Mutating a minibinder against an unannotated protein from Agrococcus sp. SL85

The target is an unannotated protein from Agrococcus sp. SL85, or possibly one domain of it.

Target sequence: MDALINAAPESVVAKPIGTLPALTQDLSLVVSLDVPALELMNTVREGCGELLEDISLTDDYRGSNIAENSKSLTFALRFRAMDRTLTQVEASEARDKAVALASKRFKAEIRA

Starting binder: SRRDVRDYIDHAERLVREFRGTLTDRNLARFQRQVAAFYRELERIDPDSPEAAAQLERLEQRVRRMTRQLYRARREEMERRNQ

Computed backbone of the complex, before any changes:
Amino acid sequence: MDALINAAPESVVAKPIGTLPALTQDLSLVVSLDVPALELMNTVREGCGELLEDISLTDDYRGSNIAENSKSLTFALRFRAMDRTLTQVEASEARDKAVALASKRFKAEIRA
Amino acid sequence: SRRDVRDYIDHAERLVREFRGTLTDRNLARFQRQVAAFYRELERIDPDSPEAAAQLERLEQRVRRMTRQLYRARREEMERRNQ
């Protein structure tokens, strides 16, 4: 890591070191208990496409306000483009595609 | 509803116990204090107040935020141990 800022021989170039800013969103989906979390996560990743840098599960909830035989799974989505700063619209469009795919495959319903 | 919020706080409490082995002592203490505070806040909400529904919704949102922080803290500690 420090090699990027180490004063060894020649470094170099005034290359920007960081990445462009990421944009994060949370997504909660209600699915049947028998839908494996990994399969839903993979579907969300697929639907978001190349702008999605990282996805992780941040809740698995089955309380009284969730429909019988269902669970609410929450994911943190981190979006980033290599060549530009993303807009909220671009991230929301990617997320909407993921919701549509999850709805089609698992009858997932978005939960705010 | 009051029952829905209590169920979320109970869920958070169970997660803190389940994740104890993969949290730092500092994070464990922080999340335990937050859970205790959520129960006390729920107790203080007057069910007959016209503001009760809004107070319950805001409390639920804070509990949900805490559970996200809890999962993140666990993931970070697991990654640190695997380096």

Nothing here has been measured; the structures and the effects on binding are all computed predictions.

The first step mutates the binder's tyrosine 8 to phenylalanine, and the variant is predicted to bind more weakly. Tyr8, on helix 1, rests against the target's Tyr61 and hydrogen bonds to its Arg111. Phenylalanine keeps the ring and drops the hydroxyl, so the hydroxyl seems useful, though the variant cannot be placed reliably enough to say how.

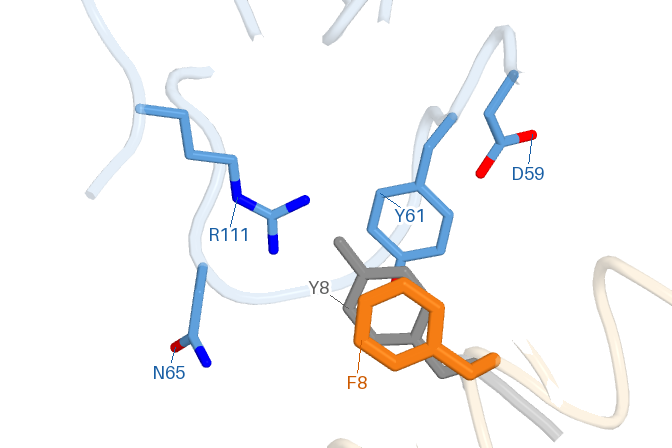
Binder tyrosine 8 to phenylalanine, with the old side chain gray, the new one orange, and target Asp59, Tyr61, Asn65 and Arg111 blue. These views use one predicted model apiece and draw its polar contacts as dashes; some don't hold up in repeat predictions, and the text doesn't count them.

Again from the starting design, glutamate 60 to aspartate on helix 3 leaves predicted binding about the same, and the parent is kept. The glutamate only grazes the target's Asn65 and Arg111, and the shorter aspartate has no lasting contact. Elsewhere, binder Tyr71 gains a hydrogen bond, while those to target Arg111 and the backbone of target Ser64 and Ala112 disappear at no evident net cost.

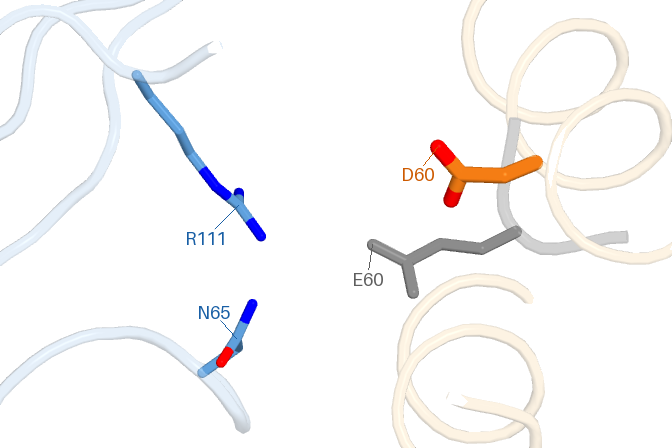
Binder glutamate 60 to aspartate, beside target Asn65 and Arg111.

Mutating tyrosine 71 to asparagine, also on helix 3, brings a large predicted loss. In the parent the ring lies across Thr58 and Asp59 on a strand of the target. A small polar amide probably cannot cover that surface, and no dependable binding mode emerges.

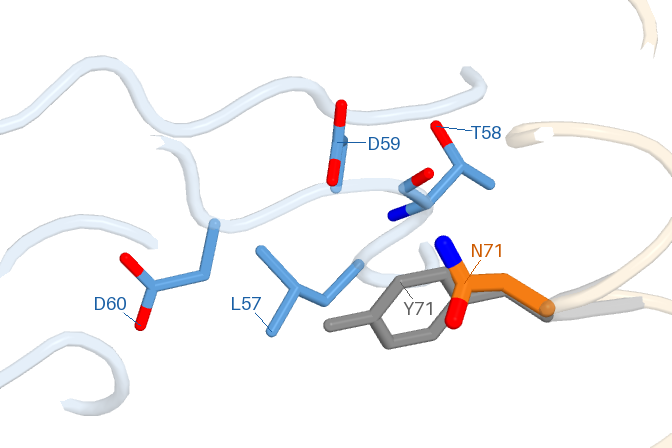
Binder tyrosine 71 to asparagine, overlaid on the parent's pose, with target Leu57 through Asp60.

Threonine 67 to valine, one turn back along the same helix, is expected to enhance affinity greatly. The threonine hydrogen bonds to the target's Asp59; valine, similar in shape but with a methyl in place of the hydroxyl, simply sits against it. The site may therefore favor nonpolar packing over a hydroxyl that must shed water to make its bond. The hydrogen bonds lost in the glutamate 60 step vanish here too, so they look dispensable. The Val67 design becomes the parent.

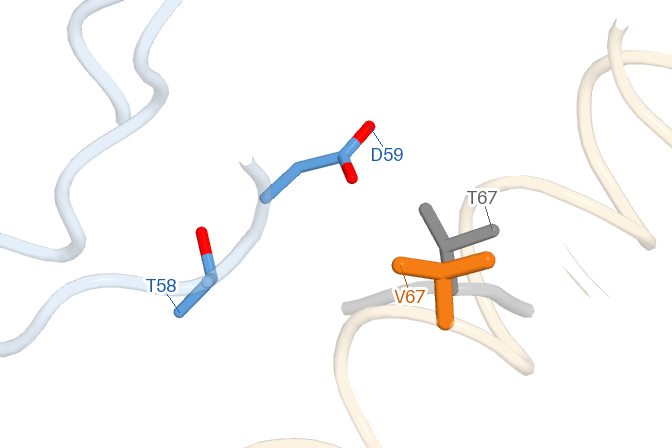
Binder threonine 67 to valine, with target Thr58 and Asp59.

On this parent, tyrosine 71 to proline is predicted to bind far more weakly. The ring that spans the target's Leu57, Thr58 and Asp59 is gone, and the complex becomes uncertain. Proline also lacks a backbone amide hydrogen and may distort helix 3.

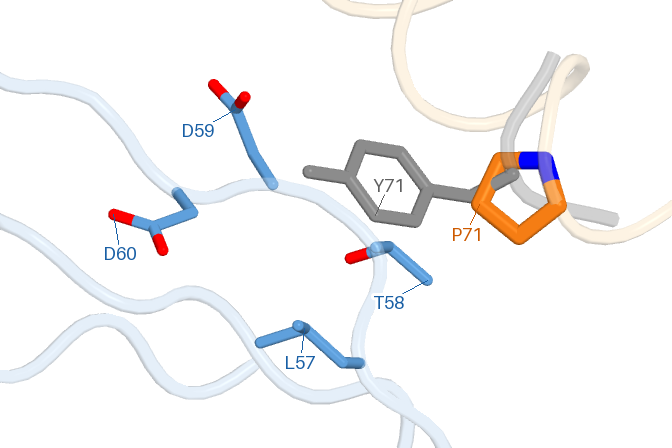
Binder tyrosine 71 to proline, overlaid on the parent's pose, with target Leu57 through Asp60.

Back on helix 1, tyrosine 8 to valine gives a large predicted loss. In this parent Tyr8 touches the target's Tyr61 and hydrogen bonds to its Asp59. Valine is presumably too short for either job and is a poorer fit for a helix, and the variant finds no convincing position on the target.

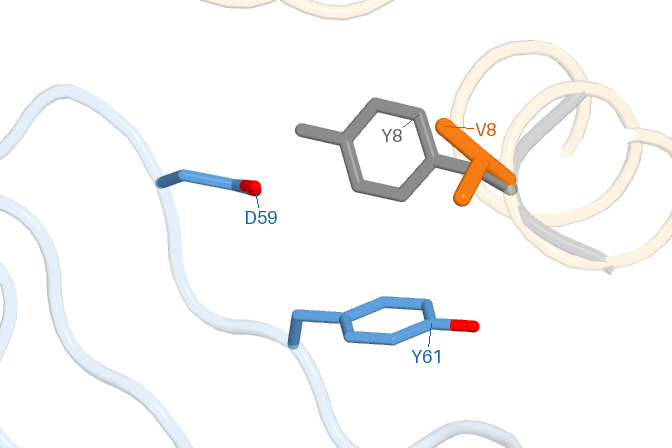
Binder tyrosine 8 to valine, overlaid on the parent's pose, with target Asp59 and Tyr61.

The next step pairs tyrosine 71 to histidine with arginine 75 to histidine, and predicted binding is much weaker. Binder Arg75 extends the contact of helix 3 along the strand, with a salt bridge to target Asp54 and a hydrogen bond to target Ser56. Histidine is shorter and mostly neutral, and at position 71 it offers a smaller ring. Either change could explain the poorly defined complex.

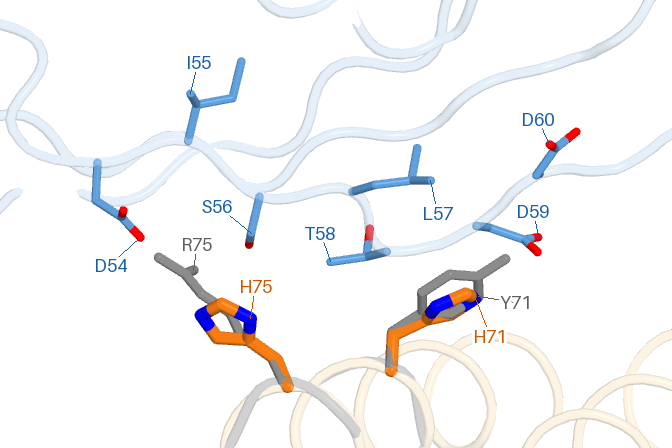
Binder tyrosine 71 to histidine and arginine 75 to histidine, overlaid on the parent's pose, with target Asp54 through Asp60.

Aspartate 7 to serine together with tyrosine 71 to alanine is expected to reduce affinity sharply. In the parent, Asp7 on helix 1 hydrogen bonds to Ser64 in a target loop; the variant has no trustworthy placement. Losing the ring at 71 is a plausible cause, given the earlier steps, but the serine's share cannot be separated.

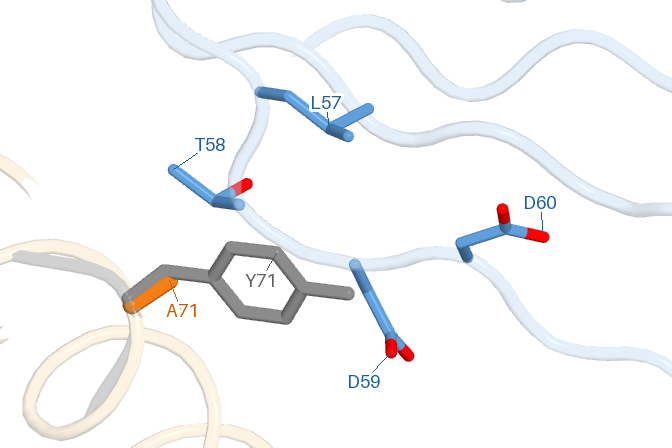
Binder tyrosine 71 to alanine, overlaid on the parent's pose, with target Leu57 through Asp60.

With histidine 11 to asparagine on helix 1, the binder is predicted to bind more tightly. Asparagine preserves the histidine's hydrogen bond to target Asp59 and its contact with target Tyr61, and adds hydrogen bonds to the backbone of target Asp60 and Arg62. A compact amide that both donates and accepts seems well matched to this stretch of main chain. Nearby, binder Arg14 gains a bond to the same Asp60 backbone, while binder Asp4 and Tyr8 give up hydrogen bonds. Asn11 joins Val67 in the parent.

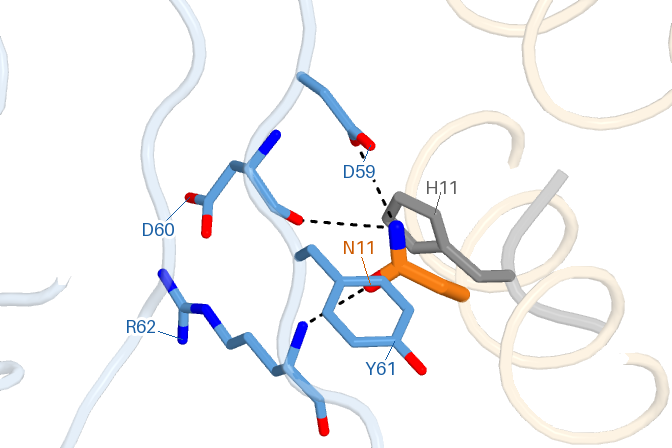
Binder histidine 11 to asparagine, with target Asp59, Asp60, Tyr61 and Arg62.

At the same position, asparagine 11 to aspartate produces a large predicted loss. The shape hardly changes, yet the binder no longer docks with any certainty. The likely reason is that aspartate cannot donate the amide's hydrogen bonds and brings a negative charge up to the target's Asp59.

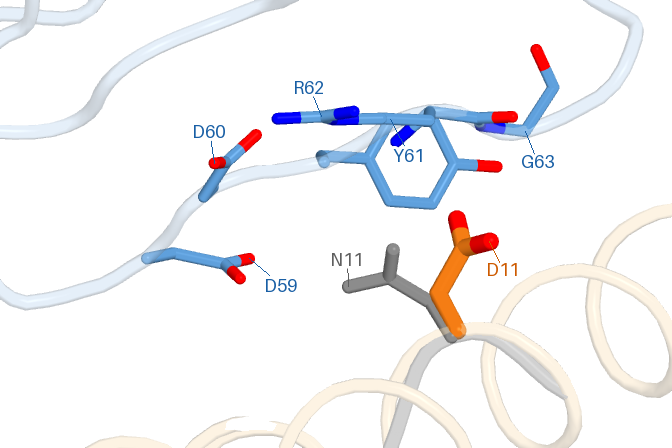
Binder asparagine 11 to aspartate, overlaid on the parent's pose, with target Asp59 through Gly63.

Combining leucine 15 to isoleucine with tyrosine 71 to phenylalanine produces a predicted gain. Position 15, on helix 1, only brushes the target's Asp59 and Asp60 with either side chain. Phe71 still covers target Leu57, Thr58 and Asp59, but lacks the tyrosine's hydrogen bond to the target's Asp60 backbone. These contacts do not explain the gain, and neither mutation can be credited alone. Both pass into the parent.

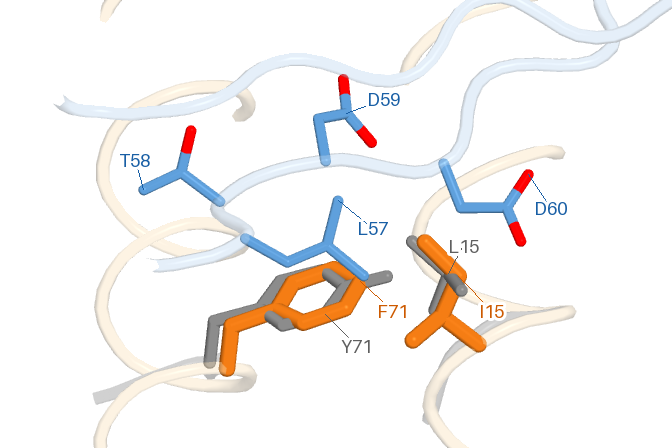
Binder leucine 15 to isoleucine and tyrosine 71 to phenylalanine, with target Leu57 through Asp60.

Arginine 14 to glutamine, on helix 1, makes predicted binding much weaker. Arg14 hydrogen bonds to the target's Asp60 backbone and lies along its Arg62, despite their like charges. Glutamine holds no stable contact, the binder shifts, and its Asn11 loses the bond to target Asp59. The arginine's reach apparently outweighs any repulsion and may help hold helix 1 in register.

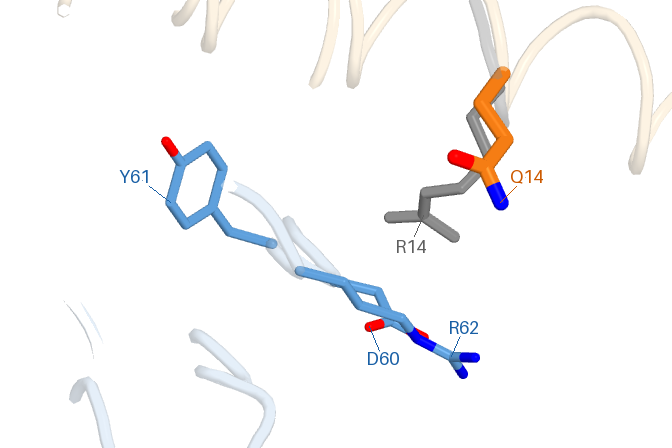
Binder arginine 14 to glutamine, with target Asp60, Tyr61 and Arg62.

When arginine 14 to glutamine is combined with arginine 68 to tyrosine, the result is a large predicted loss against the parent. On helix 3, Tyr68 leans on target Thr58 as the arginine does, and Phe71 picks up contact with target Asp60. But the binder again shifts and loses the bond from its Asn11 to target Asp59, as with the glutamine alone.

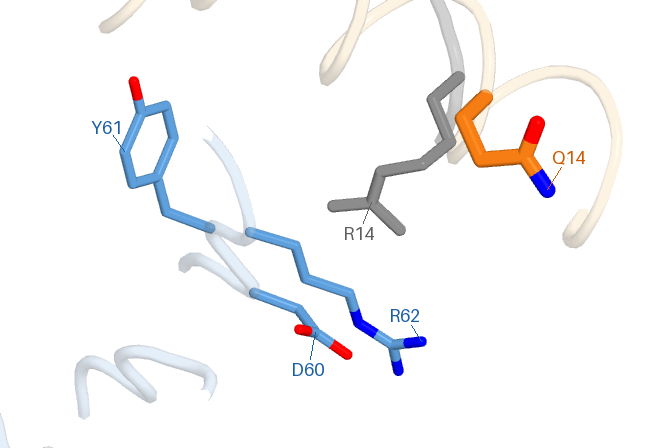
Binder arginine 14 to glutamine in the double mutant, with target Asp60, Tyr61 and Arg62.

Arginine 14 to valine is expected to reduce affinity greatly. The binder adopts a different orientation, in which the valine just skims target Leu38. A short nonpolar side chain cannot replace the hydrogen bond to the target's Asp60 backbone, which supports the idea that Arg14 helps position the binder.

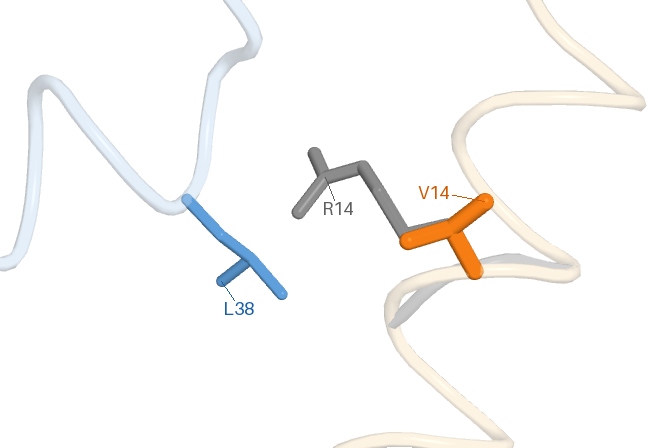
Binder arginine 14 to valine, with the parent overlaid on the variant's pose, near target Leu38.

Arginine 14 to glutamine alongside phenylalanine 71 to tyrosine is predicted to bind far more weakly. No reliable complex is available to compare with the parent's contacts at target Leu57 through Asp60 and Arg62. Earlier parents accommodate Tyr71, and Gln14 is damaging alone, so the glutamine is the likelier cause; restoring the hydroxyl does not compensate.

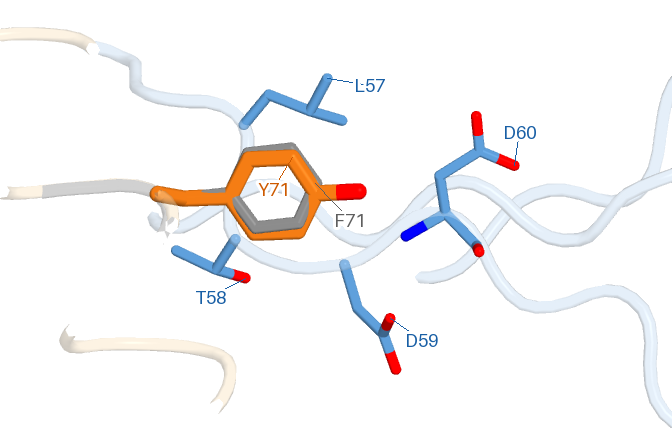
Binder phenylalanine 71 to tyrosine, overlaid on the parent's pose, with target Leu57 through Asp60.

On helix 3, valine 67 to arginine brings a large predicted loss. Arginine forms a salt bridge with target Asp59 where valine only packs, but binder Asn11 loses its hydrogen bonds to that aspartate and to the target's Asp60 backbone. The long side chain seems to compete with Asn11, costing more than the charge pair returns.

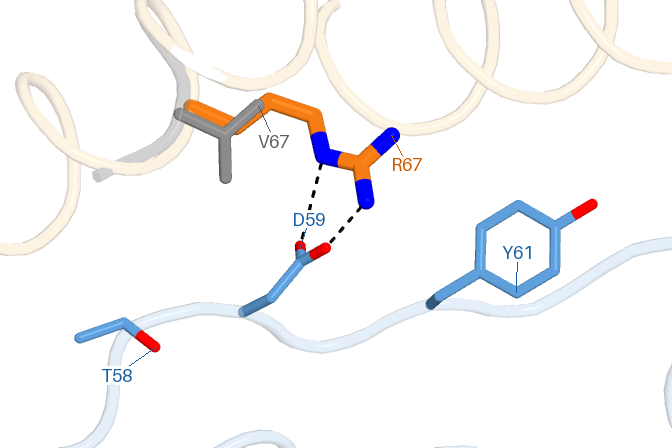
Binder valine 67 to arginine, with target Thr58, Asp59 and Tyr61.

The best design therefore carries histidine 11 to asparagine, leucine 15 to isoleucine, threonine 67 to valine and tyrosine 71 to phenylalanine. It is predicted to bind much more tightly than the starting binder, with a confidently modelled interface.

Final binder: SRRDVRDYIDNAERIVREFRGTLTDRNLARFQRQVAAFYRELERIDPDSPEAAAQLERLEQRVRRMVRQLFRARREEMERRNQ

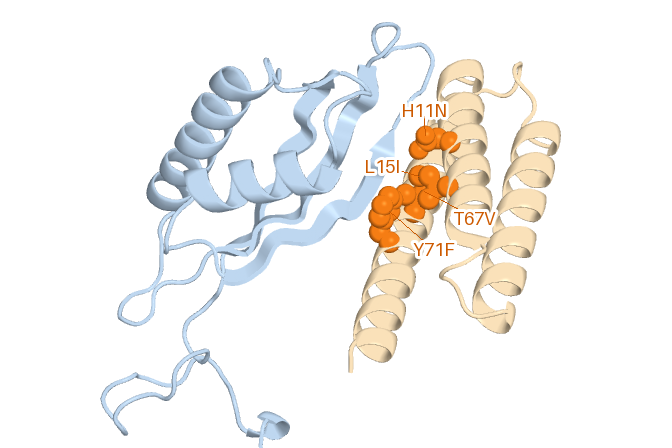
The whole final complex, with the target pale blue, the binder pale orange, and side chains that differ from the start as orange spheres.

The predictions favor a binder whose helices 1 and 3 meet around the target's Asp59, covering the strand from Asp54 to Tyr61 and the loop after it. On helix 1, they favor tyrosine at 8 against target Tyr61, a neutral amide at 11 that bonds to Asp59 and the nearby backbone, and arginine at 14 reaching the backbone of target Asp60. On helix 3, they favor a small nonpolar side chain at 67 and a six-membered aromatic ring at 71, with phenylalanine doing best in company with Ile15. Binder Asp7, Arg68 and Arg75 complete the interface at target Ser64, Thr58 and Asp54 respectively, though none is tested alone.

The predictions argue against trimming Tyr8, putting a small residue or proline at 71, placing a negative charge at 11, and shortening Arg14 to relieve an apparent charge clash. They also disfavor arginine at 67, where a new salt bridge comes at the expense of the hydrogen bonds around the binder's Asn11.